Redesigning a minibinder against ribosomal protein bL25

The target was an L25 domain-containing protein from Actinomycetes, a bL25 protein of the large ribosomal subunit. The site combined an arginine-rich helix, a neighbouring loop glutamate, part of a second helix, and a loop displaying isoleucine, threonine and phenylalanine.

The target sequence, which may cover just one domain: MATHKLEAAARTGFGKGAARKLRRAERVPAVIYGPGIEPVHISLPGQETFLLLREPGVTFEISIDGADAVVVAPKQVQRDPITGFLEHVDLMPVKGE

The starting design, a minibinder of 92 residues: GNISPAYRAELLRLADELAEVSKEPILANSARLVELLQQAADVAIAAGLDPRLANAIEEVRDSVDAHRQAGEPPSLLSQRRIKVLIGVLRKQ

A model of the two together, with the target as the first chain:
């Protein structure tokens, strides 16, 4: 089971228009959430995230805007039902940070 | 689905042209890819297909065009997505 580094950016815009803009820029909107933490809204690099999500059991070491990393696992992946393109990723911190 | 044969024929033609142009995903072909993607989105709307399809096509068109405007060929992600879209268009 491999952990892969991903550079994320904090999101400053929200709503469906902002999410479409991110996807048009080849980024995927995502959220990190879990017990005892406030949700963190980010964007991920689209191609790298798409490729890595093909690996069963993958985890990510996420650095947000160059800050200290957090290790997360995908909890839910939303894909366009017609094309299969990534639309949104739910991430949850894994224990033992 | 059950779309007009005229629209189906047009989608197949656009899929074939996209396939041909995307064999060489170079900067010189990017303007043609953008044009074909826009036509495909317009036909999908006119044919009454699920609006998610036209939206997905337009997202890829915009990505290709953004790279073209920066003097760059289509990205590897856009190239992969164009191949997916070609298959989707052919199945209508």
């Amino acid at each position: 089971m491999a952990t892969h580094k991903l550079e994320a950016a904090a999101r400053t815009g929200f709503g469906k228009g902002a999410a479409r803009k991110l996807r048009r820029a080849e980024r995927v909107p995502a959220v990190i959430y879990g017990p005892g933490i406030e949700p963190v809204h980010i964007s991920l690099p689209g191609q790298e995230t798409f490729l890595l999500l093909r690996e069963p059991g993958v985890t990510f070491e996420i650095s947000i805007d160059g800050a200290d990393a957090v290790v997360v696992a995908p909890k839910q992946v939303q894909r366009d039902p017609i094309t299969g393109f990534l639309e949104h990723v739910d991430l949850m911190p894994v224990k033992g940070e | 689905g059950n779309i007009s044969p005229a629209y189906r024929a047009e989608l197949l033609r656009l899929a074939d042209e996209l396939a041909e142009v995307s064999k060489e995903p170079i900067l010189a072909n990017s303007a043609r890819l953008v044009e074909l993607l826009q036509q495909a989105a317009d036909v999908a709307i006119a044919a009454g297909l699920d609006p998610r399809l036209a939206n997905a096509i337009e997202e890829v068109r915009d990505s290709v065009d953004a790279h073209r405007q920066a003097g760059e060929p289509p990205s590897l992600l856009s190239q992969r997505r164009i191949k997916v879209l070609i298959g989707v268009l052919r199945k209508q």

All structures and binding effects described here were predicted by computation, and none was measured in a laboratory.

The binder approached mainly with its third and fourth helices. Helix 3 presented acidic side chains to the target's Arg20, Arg23 and Arg24, while helix 4 lay against the target's Glu26, Gln47 and Phe50. Both helices met the target loop carrying Ile82, Thr83 and Phe85. Each trial altered the best design so far and was compared with it.

Trial 1 made the substitution A56I in helix 3, where the binder's alanine rested against target Phe85. In our computational screen, A56I was predicted to weaken binding, and it was dropped. The variant could not be placed reliably on the target. A branched, nonpolar side chain may have fitted poorly so near the target's polar Asp80 and Thr83.

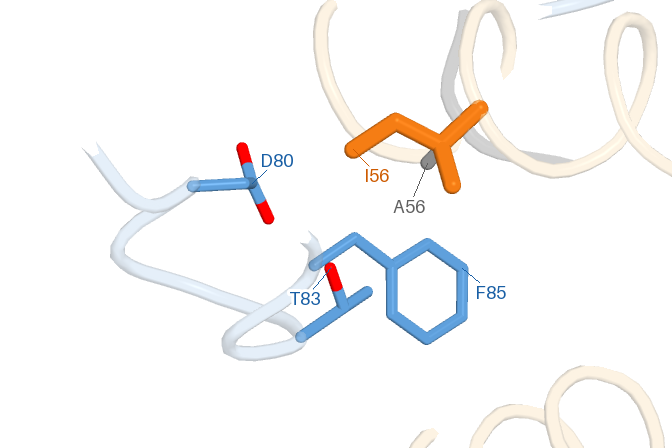
A56I is shown with the old side chain in gray, the new one in orange, and target Asp80, Thr83 and Phe85 in blue. The close-ups each come from a single predicted structure, whose polar contacts are dashed; the text follows the consensus of the predictions, so the two can differ.

Trial 2, R80I, replaced a helix 4 arginine that lay against target Phe50. Our model suggested that R80I hindered recognition of the target, so the arginine stayed. No dependable bound structure emerged. Perhaps the long, flexible arginine could lie along the aromatic ring in a way that the shorter isoleucine could not.

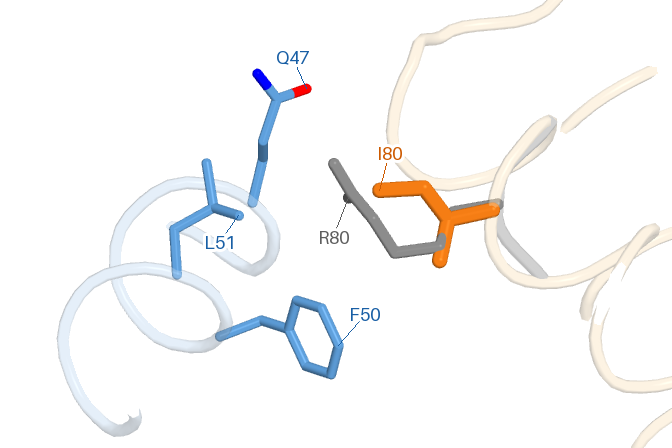
R80I is shown with target Gln47, Phe50 and Leu51.

Trial 3, E58L, changed a helix 3 glutamate that formed a salt bridge with target Arg20. The variant was predicted to be about as good a binder as the best design so far, and was not kept. Leu58 only grazed target Arg24, and binder Glu59 also lost its bridge to Arg20. Pairing with that arginine apparently added little, possibly because water competes well for exposed charges.

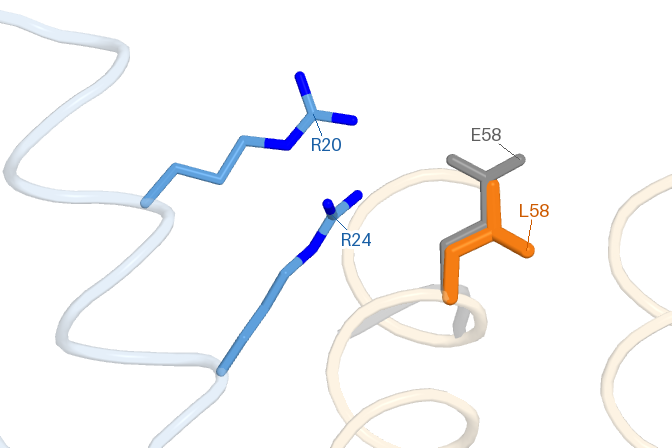
E58L is shown with target Arg20 and Arg24.

Trial 4 tested H67K, at a helix 3 histidine in marginal contact with target Glu26. The short version for H67K: likely no change in predicted binding. The lysine found no lasting partner on the target, so a nearby opposite charge seemed insufficient to produce a salt bridge. The histidine was retained.

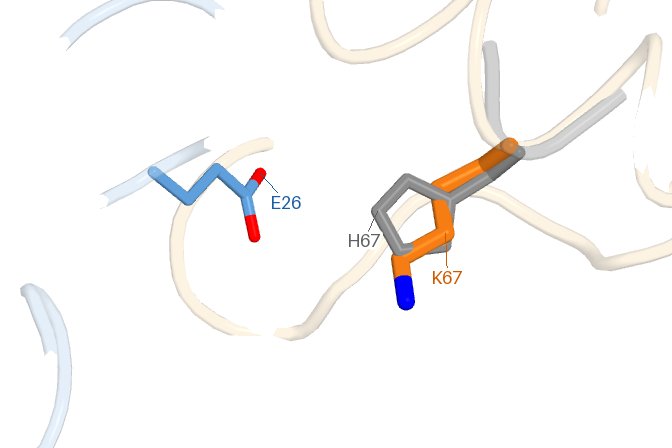
H67K is shown with target Glu26.

Trial 5, D50E, lengthened a binder loop residue that leaned on target Ile82. In our screen, D50E was predicted to leave binding essentially unchanged, and it was not adopted. Glu50 kept the same contact, while binder Arg52 gained salt bridges to target Asp80 and Glu87. The contacts did not explain why those additions brought no benefit.

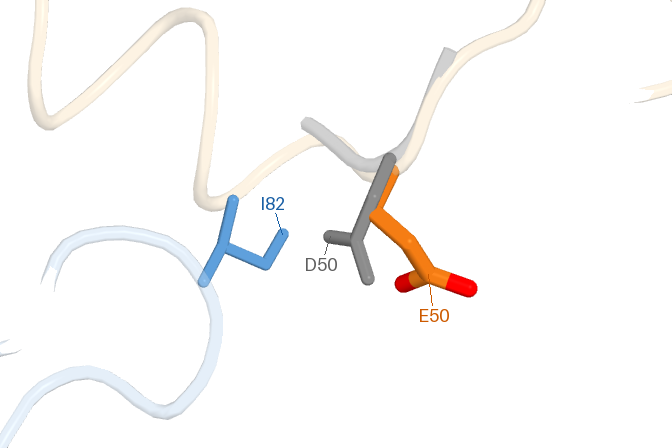
D50E is shown with target Ile82.

Trial 6 combined L53V and E59A in helix 3. Leu53 had touched target Ile82, while Glu59 had paired with target Arg20 and Arg23 and lain against Arg24. Our model suggested that the combination hindered recognition, and both were discarded. The bound arrangement was uncertain. Shorter hydrophobic reach, lost charge pairing or both could have been responsible.

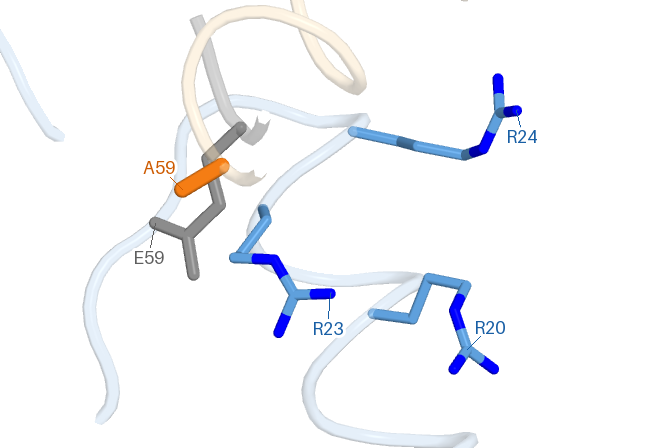
E59A is shown with target Arg20, Arg23 and Arg24.

Trial 7 introduced D62N in helix 3, where the aspartate sat against target Arg24 and formed a salt bridge with it. The variant was predicted to be a far worse binder than the best design so far, and was set aside. It yielded no trustworthy complex. Asparagine is nearly the same size as aspartate, so it probably gave up the charge attraction while offering nothing in exchange.

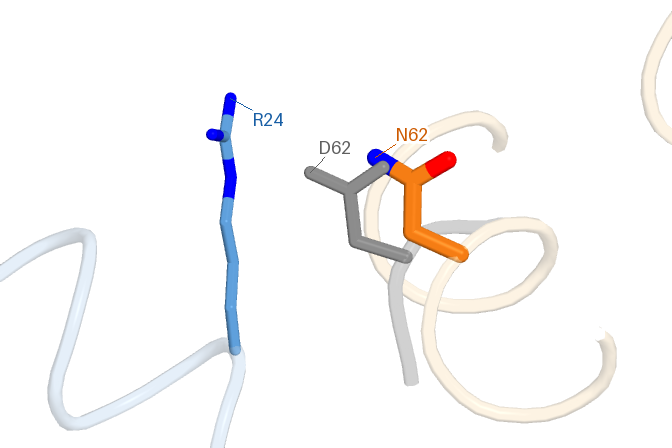
D62N is shown with target Arg24.

Trial 8 replaced the same aspartate, the charged partner of target Arg24, through D62Y. In short, the prediction was better binding, and this became the best design so far. Tyr62 lay against Arg24 without a salt bridge. An aromatic ring offers arginine a broad surface and the possibility of a cation–π interaction, which could explain why tyrosine more than compensated for the lost charge when asparagine did not.

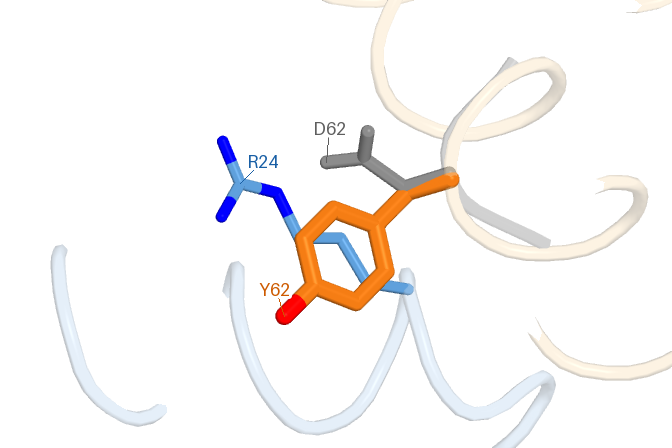
D62Y is shown with target Arg24.

Trial 9 added A56N to the Tyr62 design, changing the alanine beside target Phe85. Our screen predicted that A56N strengthened binding, and it was carried forward. Asn56 kept the Phe85 contact, settled against target Thr83, and hydrogen-bonded to both Thr83 and Asp80. Isoleucine is of broadly similar size but has no such bonding groups, so this spot appeared to reward polar complementarity.

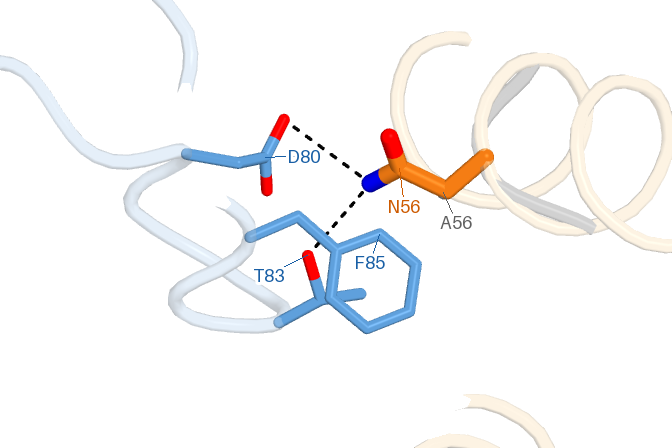
A56N is shown with target Asp80, Thr83 and Phe85.

Trial 10 paired N56Q with Y62D, lengthening the amide that met target Asp80, Thr83 and Phe85 and exchanging the ring on target Arg24 for the original aspartate. Our model suggested that this severely hindered recognition, and neither was kept. No reliable placement was found. Undoing the tyrosine probably cost something, and glutamine may have overshot its hydrogen-bond partners, but their shares could not be separated.

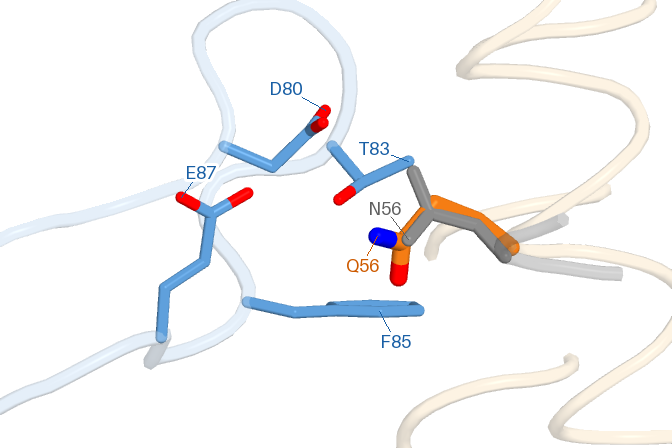
N56Q is shown with target Asp80, Thr83, Phe85 and Glu87.

Trial 11 made L76Y and V84Q in helix 4. Leu76 had only brushed target Gln47, whereas Val84 had rested on target Thr83 and Phe85. The variant was predicted to bind about as well as the best design so far, which stayed in place. The binder sat differently, with Tyr76 skimming target Gln78 and Gln84 making no persistent contact. The new orientation may have offset the loss of the valine's contacts.

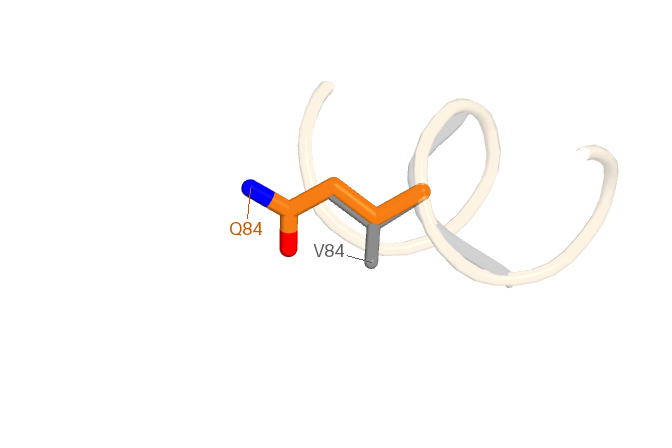
V84Q is shown with the old binder laid onto the new pose, and no target residue close enough to draw.

Trial 12 combined Y62D and S63A in helix 3. Tyr62 had covered target Arg24, while Ser63 had hydrogen-bonded to that arginine's backbone and touched target Glu26. The short version for this pair: much worse predicted binding, so neither went forward. Asp62 regained its salt bridge to Arg24, and Ala63 kept the Glu26 contact but lacked the hydrogen bond. The restored bridge apparently could not make up for losing ring and hydroxyl together.

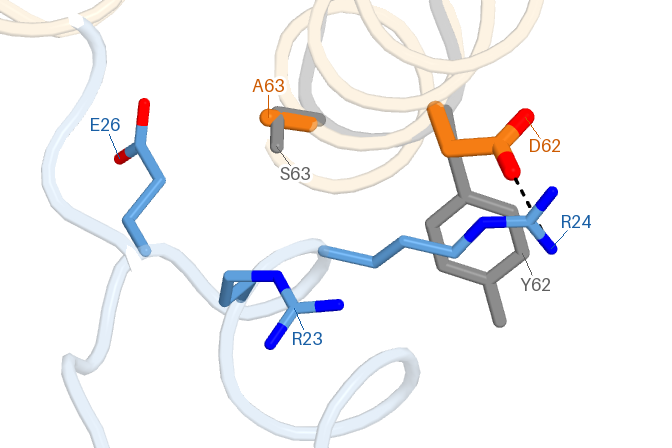
S63A and Y62D are shown with target Arg23, Arg24 and Glu26.

Trial 13, R81Y, replaced a helix 4 arginine that ran alongside target Phe85. In our screen, R81Y was predicted to weaken binding, and it was rejected. The binder shifted to another orientation, in which Tyr81 had no stable contact with the target. A rigid ring may have been unable to follow the flexible arginine's path past Phe85.

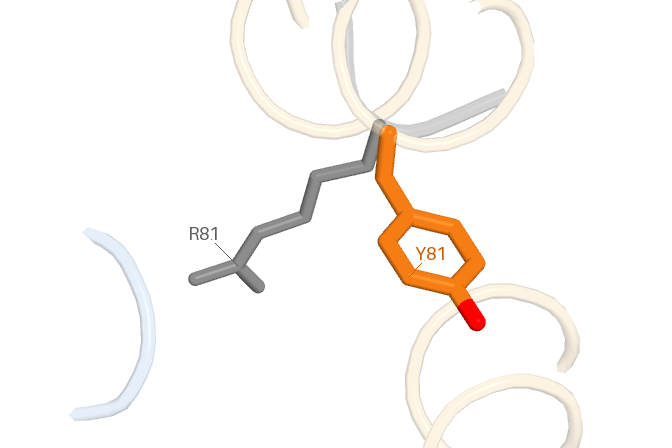
R81Y is shown with the old binder laid onto the new pose, and no target residue near enough to appear.

Trial 14 tested S63M, at the binder serine that bonded to the backbone of target Arg24 and touched Glu26. Our model suggested that S63M greatly hindered recognition, and it was dropped. The complex was too uncertain to read contacts from. A position so close to the target's main chain probably had no room for methionine.

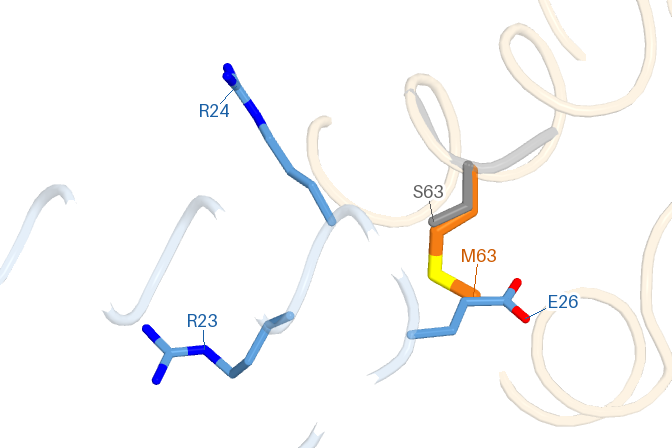
S63M is shown with target Arg23, Arg24 and Glu26, the variant laid onto the earlier design's pose.

Trial 15, E59S, shortened the helix 3 glutamate that now formed a salt bridge with target Arg23 and lay against Arg20 and Arg24. The variant was predicted to be a far worse binder than the best design so far, so Glu59 stayed. It had no well-defined position on the target. Serine presumably lacked both the reach and the charge to engage the arginine cluster, consistent with the earlier pair that included E59A.

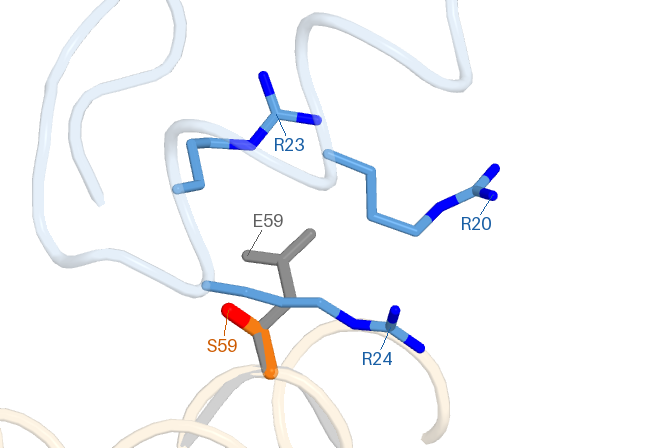
E59S is shown with target Arg20, Arg23 and Arg24, the variant laid onto the earlier design's pose.

Trial 16 combined S63A with L77Y. Ser63 had met target Glu26 and the Arg24 backbone, and Leu77 in helix 4 had rested on target Glu26, Gly46 and Gln47. In short, better binding was predicted, and both substitutions were kept. Ala63 lost the hydrogen bond but still touched Glu26, while Tyr77 preserved the leucine's contacts and also reached target Phe50. Elsewhere, Glu26 gained a hydrogen bond from binder His67 and a salt bridge from binder Arg81, and binder Asn56 nestled against target Asp80. The larger ring and a snugger fit around Glu26 may both have helped, though neither substitution was tested alone.

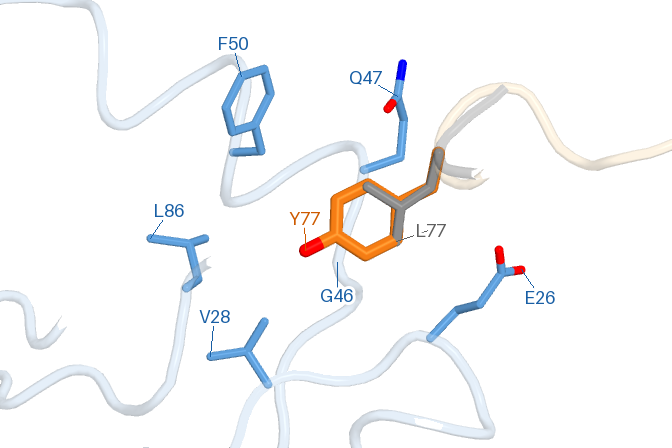
L77Y is shown with target Glu26, Val28, Gly46, Gln47, Phe50 and Leu86.

The best design overall carried A56N, D62Y, S63A and L77Y. It was predicted to bind far better than the starting design, and its interface was modelled with confidence.

Its sequence: GNISPAYRAELLRLADELAEVSKEPILANSARLVELLQQAADVAIAAGLDPRLANNIEEVRYAVDAHRQAGEPPSLYSQRRIKVLIGVLRKQ

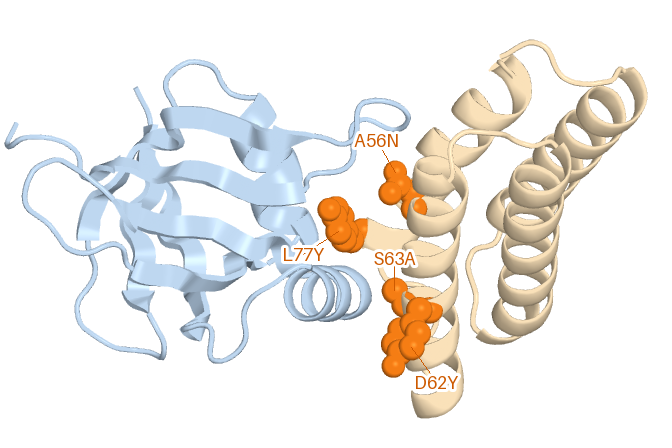
The whole final complex is shown with the target in pale blue, the binder in pale orange, and side chains that differ from the start as orange spheres.

At the target's arginine-rich helix, the predictions favored a long acidic side chain at binder position 59 and a tyrosine at 62 to lie against Arg24. Aspartate at 62 was second best, and small neutral residues fared badly at both positions. Position 63 appeared to need a small residue, either serine or, alongside Tyr62 and Tyr77, alanine.

At the target's Phe85 loop, they favored asparagine at binder position 56, able to hydrogen-bond at the polar edge of a patch also covered by binder Leu53, Val60, Val84 and Leu85. On helix 4, they favored Tyr77, in company with Ala63, spanning target Glu26 to Phe50, and the long arginines at 80 and 81 against target Phe50 and Phe85. The changes tried at binder positions 50, 58 and 67 made little difference. The predictions argued against isoleucine at 56 or 80, tyrosine at 81, bulk at 63, and removing the acid at 59 or 62 without giving the target's arginines something else to hold.